The starting design was a 73-residue helical minibinder, set against a DSBA-like thioredoxin domain-containing protein from a Clostridiaceae bacterium. Its second, third and fourth helices, with the loops between them, lay over a surface made largely of target loops. All structures and outcomes here came from computed predictions, and none was measured.

Target sequence: MNILEVFFDYECPYCMKGYEYLRKHLPAHPEITVVFRPCEAHPRPEDHPPHTDLAIQGYYFAKVKNNDLHAYNTRLFEAVHKDEIDVENPHVLADYVADLVDRDDYVRVLQDGTYREIQEKGNDYAYEDNDVWFLPAFRMNGETLDAVGDVGVTEEQVSDFLRKAKR

Starting binder: SEEEKAAIQAAAKIKKEYFDRRPEEDTKEAKSLRKAVDTLVEIPEAWKVMPSWMKKKFLEKAAEILAILEAEQ

The binder's Leu33, Ala36, Met50, Met54 and Phe58 gathered around the target's Trp133, while its Thr39, Ala46 and Met50 met the neighbouring Phe134. The start of helix 4 leaned on the target's Tyr127 and Glu128, and binder lysines formed salt bridges with the target's Asp131 and Asp146. Each step edited the current lead, meaning the best design so far.

The first step was Ala46Ser, in helix 3, where the alanine's methyl group rested against the target's Phe134. Predicted affinity fell far below that of the starting design. Serine still touched the ring, but the pose shifted: the binder's Thr39, Leu40 and Ile43 moved onto the target's Trp133, while its Ser32 lost contact with the target's Asp131 and a backbone hydrogen bond to Trp133. A hydroxyl seemed to suit this nonpolar contact poorly.

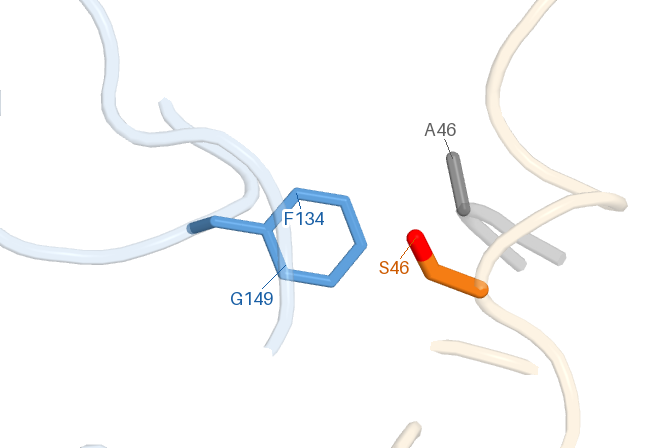
Ala46Ser near the target's Phe134 and Gly149, with the old binder laid onto the new pose, the old side chain gray, the new one orange and target residues blue. These views use one predicted model apiece and draw its polar contacts as dashes; only those that persist from model to model count as bonds in the text.

Lys57Glu changed a helix 4 lysine that formed a salt bridge with the target's Asp131, lay against Trp133 and hydrogen bonded to the backbone of Tyr127. Relative to the current lead, the edit greatly weakened the modelled association. The binder could no longer be placed reliably, probably because a negative charge beside Asp131 turned attraction into repulsion.

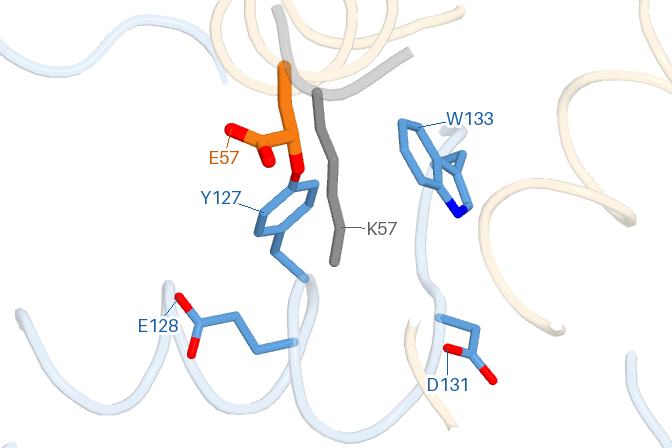
Lys57Glu with the target's Tyr127, Glu128, Asp131 and Trp133.

Trp53Tyr, also in helix 4, replaced a tryptophan that spread across the target's Asn123, Asp124, Tyr127 and Glu128 and hydrogen bonded to the glutamate. Adding this edit was predicted to make binding tighter, and it became part of the current lead. Tyrosine touched only Tyr127 and Glu128. Elsewhere, the binder's Ala46, Val49 and Pro51 reached the target's Gly149, Asp150 and Trp133 respectively, while contacts with the target's Val148 and Leu135 lapsed. The smaller ring may have let the rest of the binder settle more comfortably.

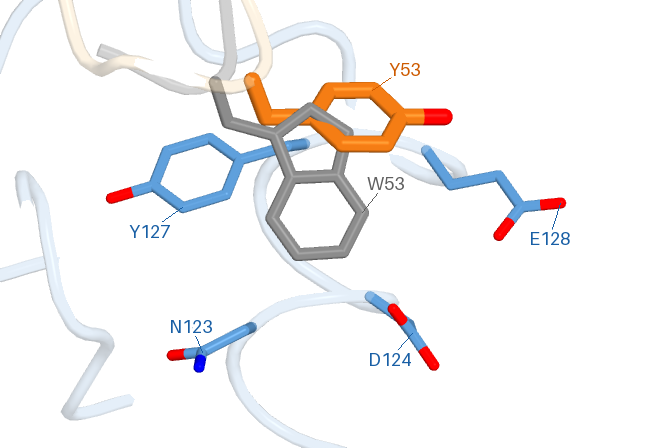
Trp53Tyr with the target's Asn123, Asp124, Tyr127 and Glu128.

Ala46Ser then came up on the Tyr53 design, where the alanine touched both Phe134 and Gly149 of the target. Computed affinity dropped sharply against the current lead. Serine kept those contacts and added a hydrogen bond to the backbone of the target's Asp150, but the binder's Ser32 lost the same interactions as before. The new bond apparently could not pay for the disturbance across the interface.

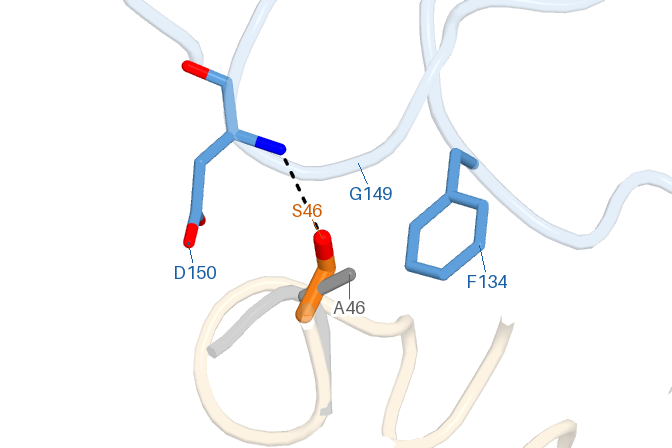
Ala46Ser with the target's Phe134, Gly149 and Asp150.

Thr39Asn edited a helix 2 threonine that leaned on the target's Phe134. Compared with the current lead, it strengthened the predicted association, and it was carried forward alongside Trp53Tyr. Asparagine stayed against Phe134, reached the target's Val148 and hydrogen bonded to the backbone of Gly149. Loops often leave backbone groups free to pair, and the amide probably had the reach to use one.

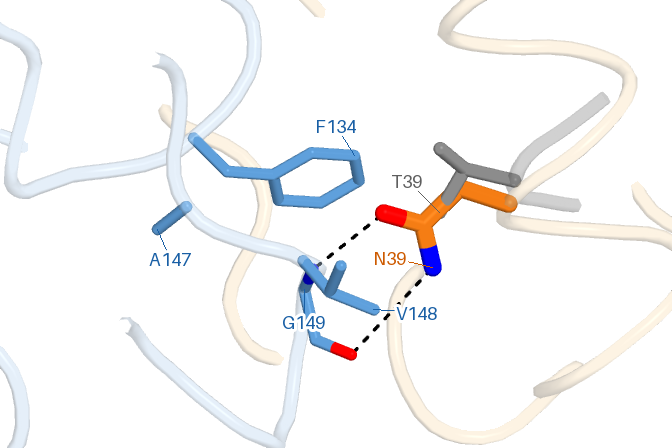
Thr39Asn with the target's Phe134, Ala147, Val148 and Gly149.

Ile43Leu fell in the loop after helix 2, where isoleucine only grazed the target's stretch from Val148 to Val151. With leucine in place, binding was expected to be about the same, and the edit was not kept. Leucine touched the target's Asp150, but a hydrocarbon against a charged residue presumably offered little.

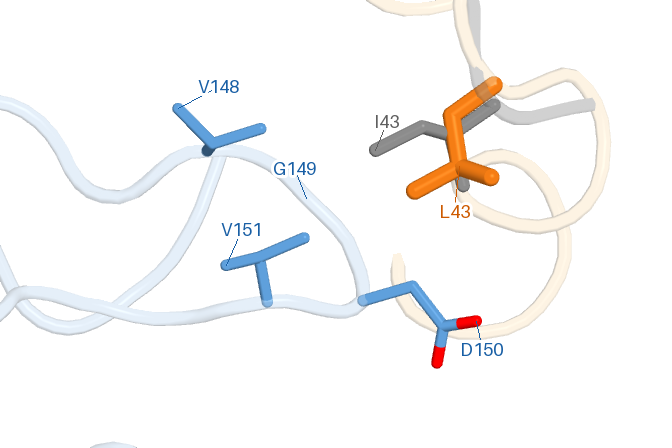
Ile43Leu beside the target's Val148, Gly149, Asp150 and Val151.

Pro51Ser altered the loop leading into helix 4, where proline nestled against the target's Ala41, Tyr127 and Trp133. Modelled affinity was lower than the current lead's. Serine kept Ala41 and Tyr127 but lost Trp133. Proline's ring likely supplied both a nonpolar surface and a restrained backbone at the start of the helix.

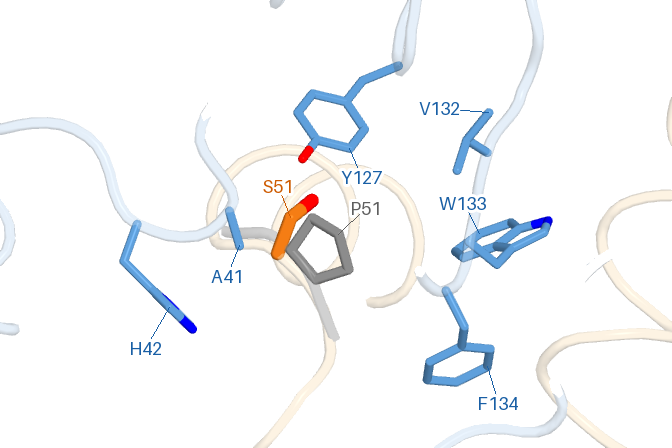
Pro51Ser among target residues including Ala41, Tyr127 and Trp133.

Next door, Met50Val replaced a methionine that touched both Trp133 and Phe134 of the target. Set against the current lead, the edit weakened the computed association. Valine reached only Phe134, and the binder's Val49 came away from the target's Asp150. A short, branched side chain seemed unable to span the two rings as flexible methionine had.

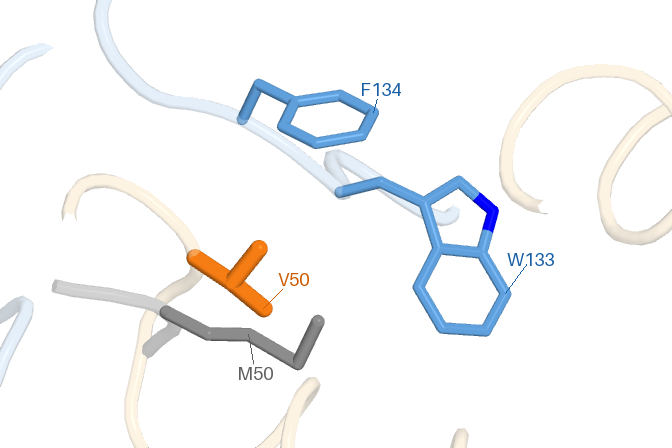
Met50Val with the target's Trp133 and Phe134.

Glu45Gln removed a negative charge in helix 3 that sat close to the target's likewise negative Asp150. Adding it was predicted to make little difference to binding, so the current lead stayed. Glutamine rested against Asp150, while the binder's Lys57 slipped off the target's Trp133. The repulsion may have been mild to begin with.

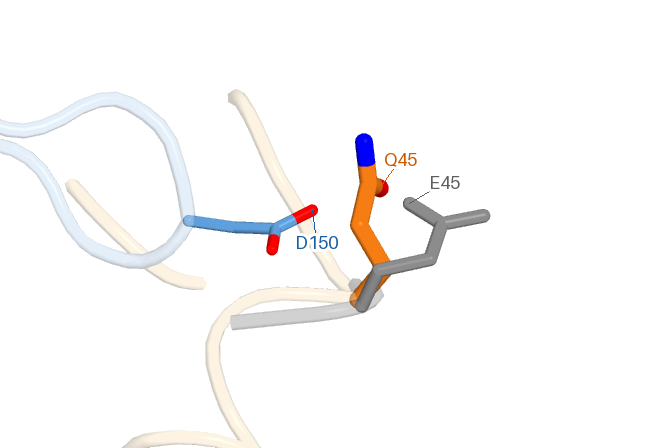
Glu45Gln beside the target's Asp150.

Ser32Lys changed a helix 2 serine that hydrogen bonded to the target's Asp131 and Trp133. Predicted affinity ended up far beneath the current lead's. Lysine found no lasting partner, the binder's Leu33 and Ala36 left Trp133, and its Asn39 left the target's Phe134. Losing the serine's bonds with nothing in their place probably loosened helix 2, however attractive a positive charge near an aspartate might have looked.

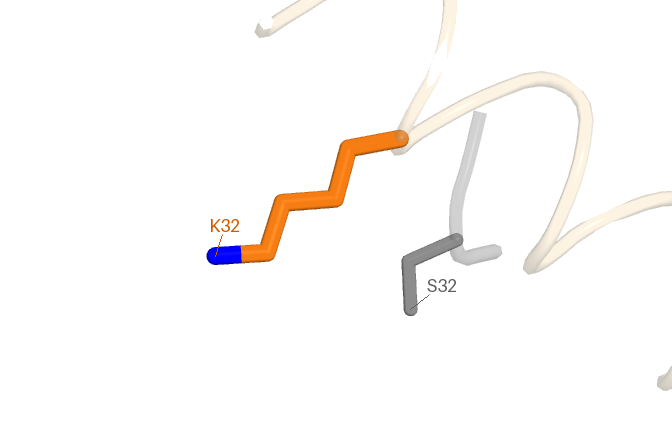
Ser32Lys, with the old binder laid onto the new pose.

Glu45Thr returned to the binder glutamate near the target's Asp150. Relative to the current lead, it left the modelled association essentially unchanged and was not adopted. Threonine hydrogen bonded to Asp150. Since neither neutral replacement helped, water may already have screened the charges here, and would also compete with a new hydrogen bond.

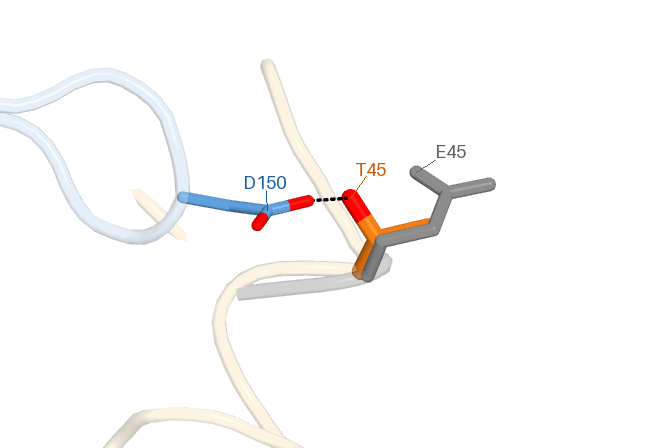
Glu45Thr beside the target's Asp150.

Lys57Arg exchanged the helix 4 lysine that paired with the target's Asp131 and lay along Trp133. Binding with arginine was expected to be much the same, and lysine stayed. Arginine preserved both interactions and hydrogen bonded to the backbone of the target's Tyr127. Together with the glutamate result, this suggested that positive charge mattered more than the group carrying it.

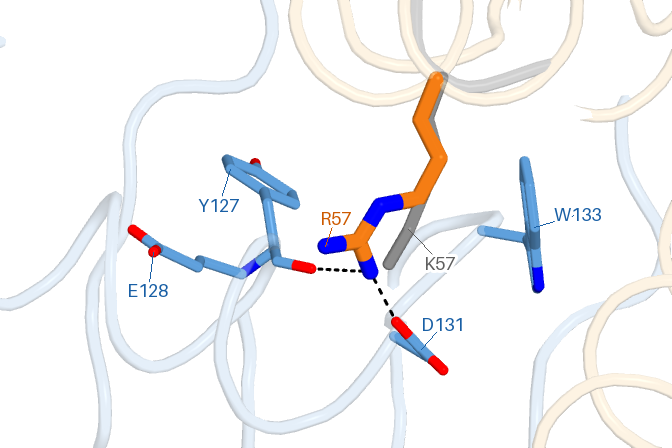
Lys57Arg with the target's Tyr127, Glu128, Asp131 and Trp133.

Phe58Asp replaced a helix 4 ring that sat against the target's Trp133. Compared with the current lead, it severely weakened the predicted association. No dependable bound arrangement emerged, so the new contacts were unknown. Aspartate likely stripped nonpolar cover from the tryptophan while bringing negative charge toward an already acidic region.

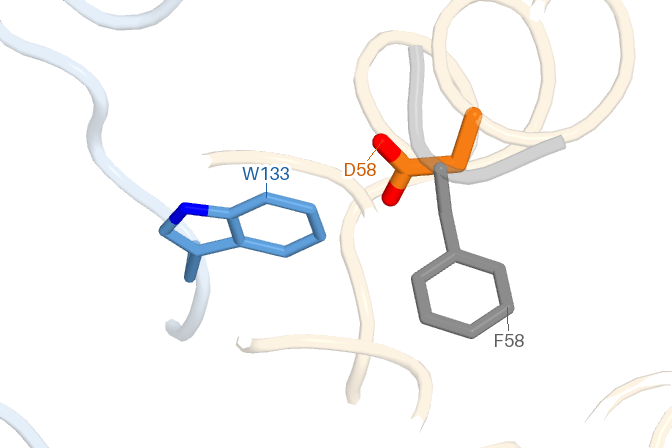
Phe58Asp with the target's Trp133.

Ser32Tyr put a large ring where the helix 2 serine had hydrogen bonded to the target's Asp131 and Trp133. Adding it left computed binding about as tight as before, and serine was retained. Tyrosine lay against the target's Asp131, Arg139 and Thr144, hydrogen bonding to the latter two, while the binder's Lys35 lost its salt bridge and its Pro51 lost the target's Trp133. Size alone therefore seemed not to explain the lysine result, since tyrosine found contacts that apparently offset its losses.

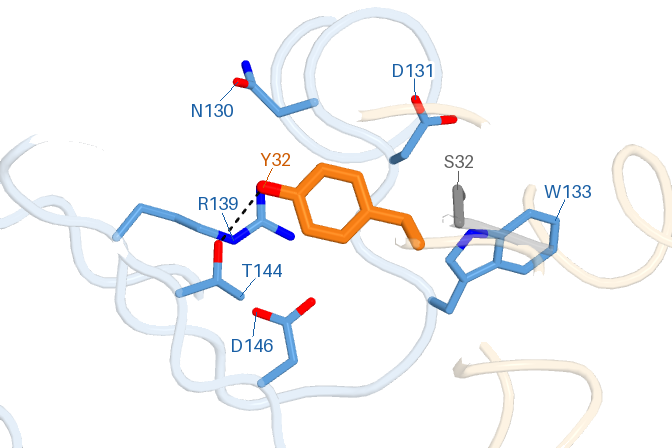
Ser32Tyr among target residues including Asp131, Trp133, Arg139 and Thr144.

Lys35Leu edited the helix 2 lysine that hydrogen bonded to the target's Thr144 and formed a salt bridge with Asp146. Predicted affinity held near that of the current lead, which remained in place. Leucine touched the target's Trp133 and Asp146, so nonpolar contact may have made up for the missing polar bonds.

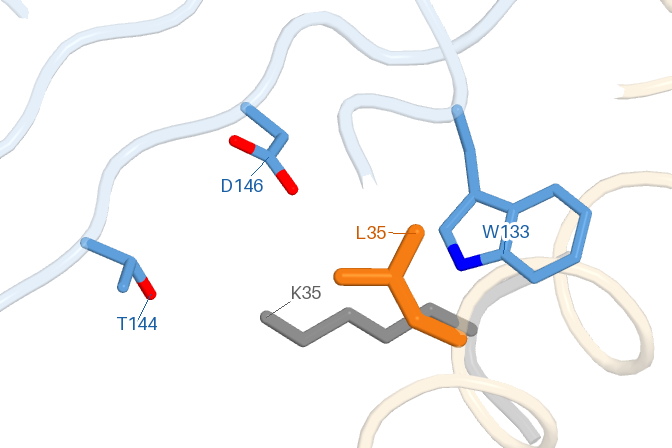
Lys35Leu with the target's Trp133, Thr144 and Asp146.

Tyr53Phe took the hydroxyl off the helix 4 ring lying against the target's Tyr127 and Glu128. Relative to the current lead, it did not appreciably alter the modelled association, and tyrosine stayed. Phenylalanine made the same contacts, suggesting that the earlier gain over tryptophan came from ring size and shape rather than from the hydroxyl.

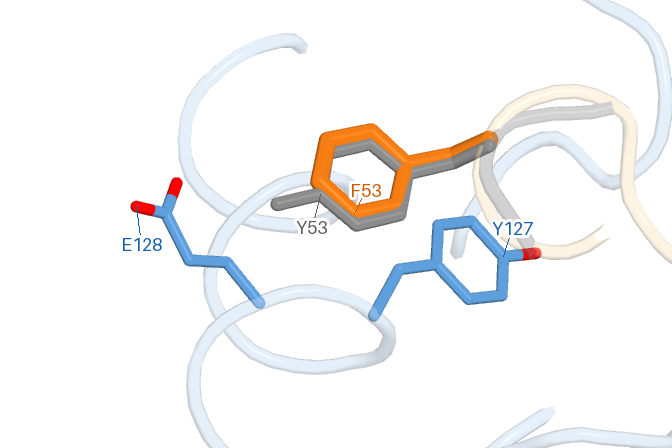
Tyr53Phe with the target's Tyr127 and Glu128.

The best design overall carried Trp53Tyr and Thr39Asn. Its interface was modelled with confidence, and it was predicted to bind far better than the start.

Final binder: SEEEKAAIQAAAKIKKEYFDRRPEEDTKEAKSLRKAVDNLVEIPEAWKVMPSYMKKKFLEKAAEILAILEAEQ

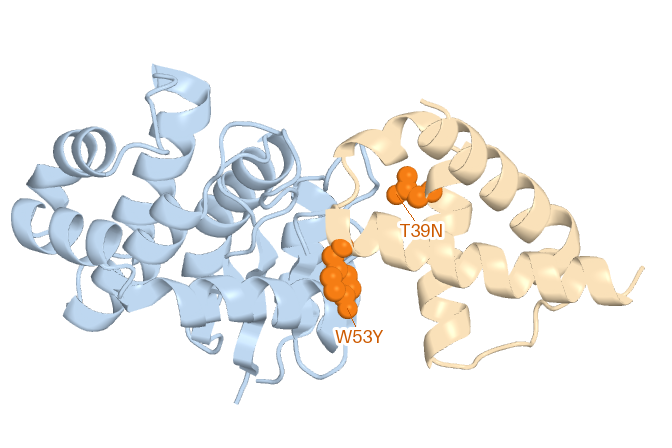
The whole final complex, with the target pale blue, the binder pale orange and the binder's changed side chains, Asn39 and Tyr53, as orange spheres.

Taken together, the predictions favored a binder that wrapped the target's Trp133 and Phe134 in nonpolar side chains: phenylalanine at binder position 58, a long methionine at 50, proline at 51 and a small alanine at 46. Around that core, they favored lysine or arginine at 57 for the target's Asp131, asparagine at 39 for the backbone of the target's Gly149, and a single aromatic ring at 53 against the target's Tyr127 and Glu128. Binder position 32 seemed to need a side chain that found hydrogen bond partners, as serine and tyrosine did, while positions 35, 43 and 45 tolerated the edits tried without gaining from them. The changes to avoid, by these predictions, were acidic residues at 57 or 58, serine at 46 or 51, a shortening to valine at 50, and lysine at 32.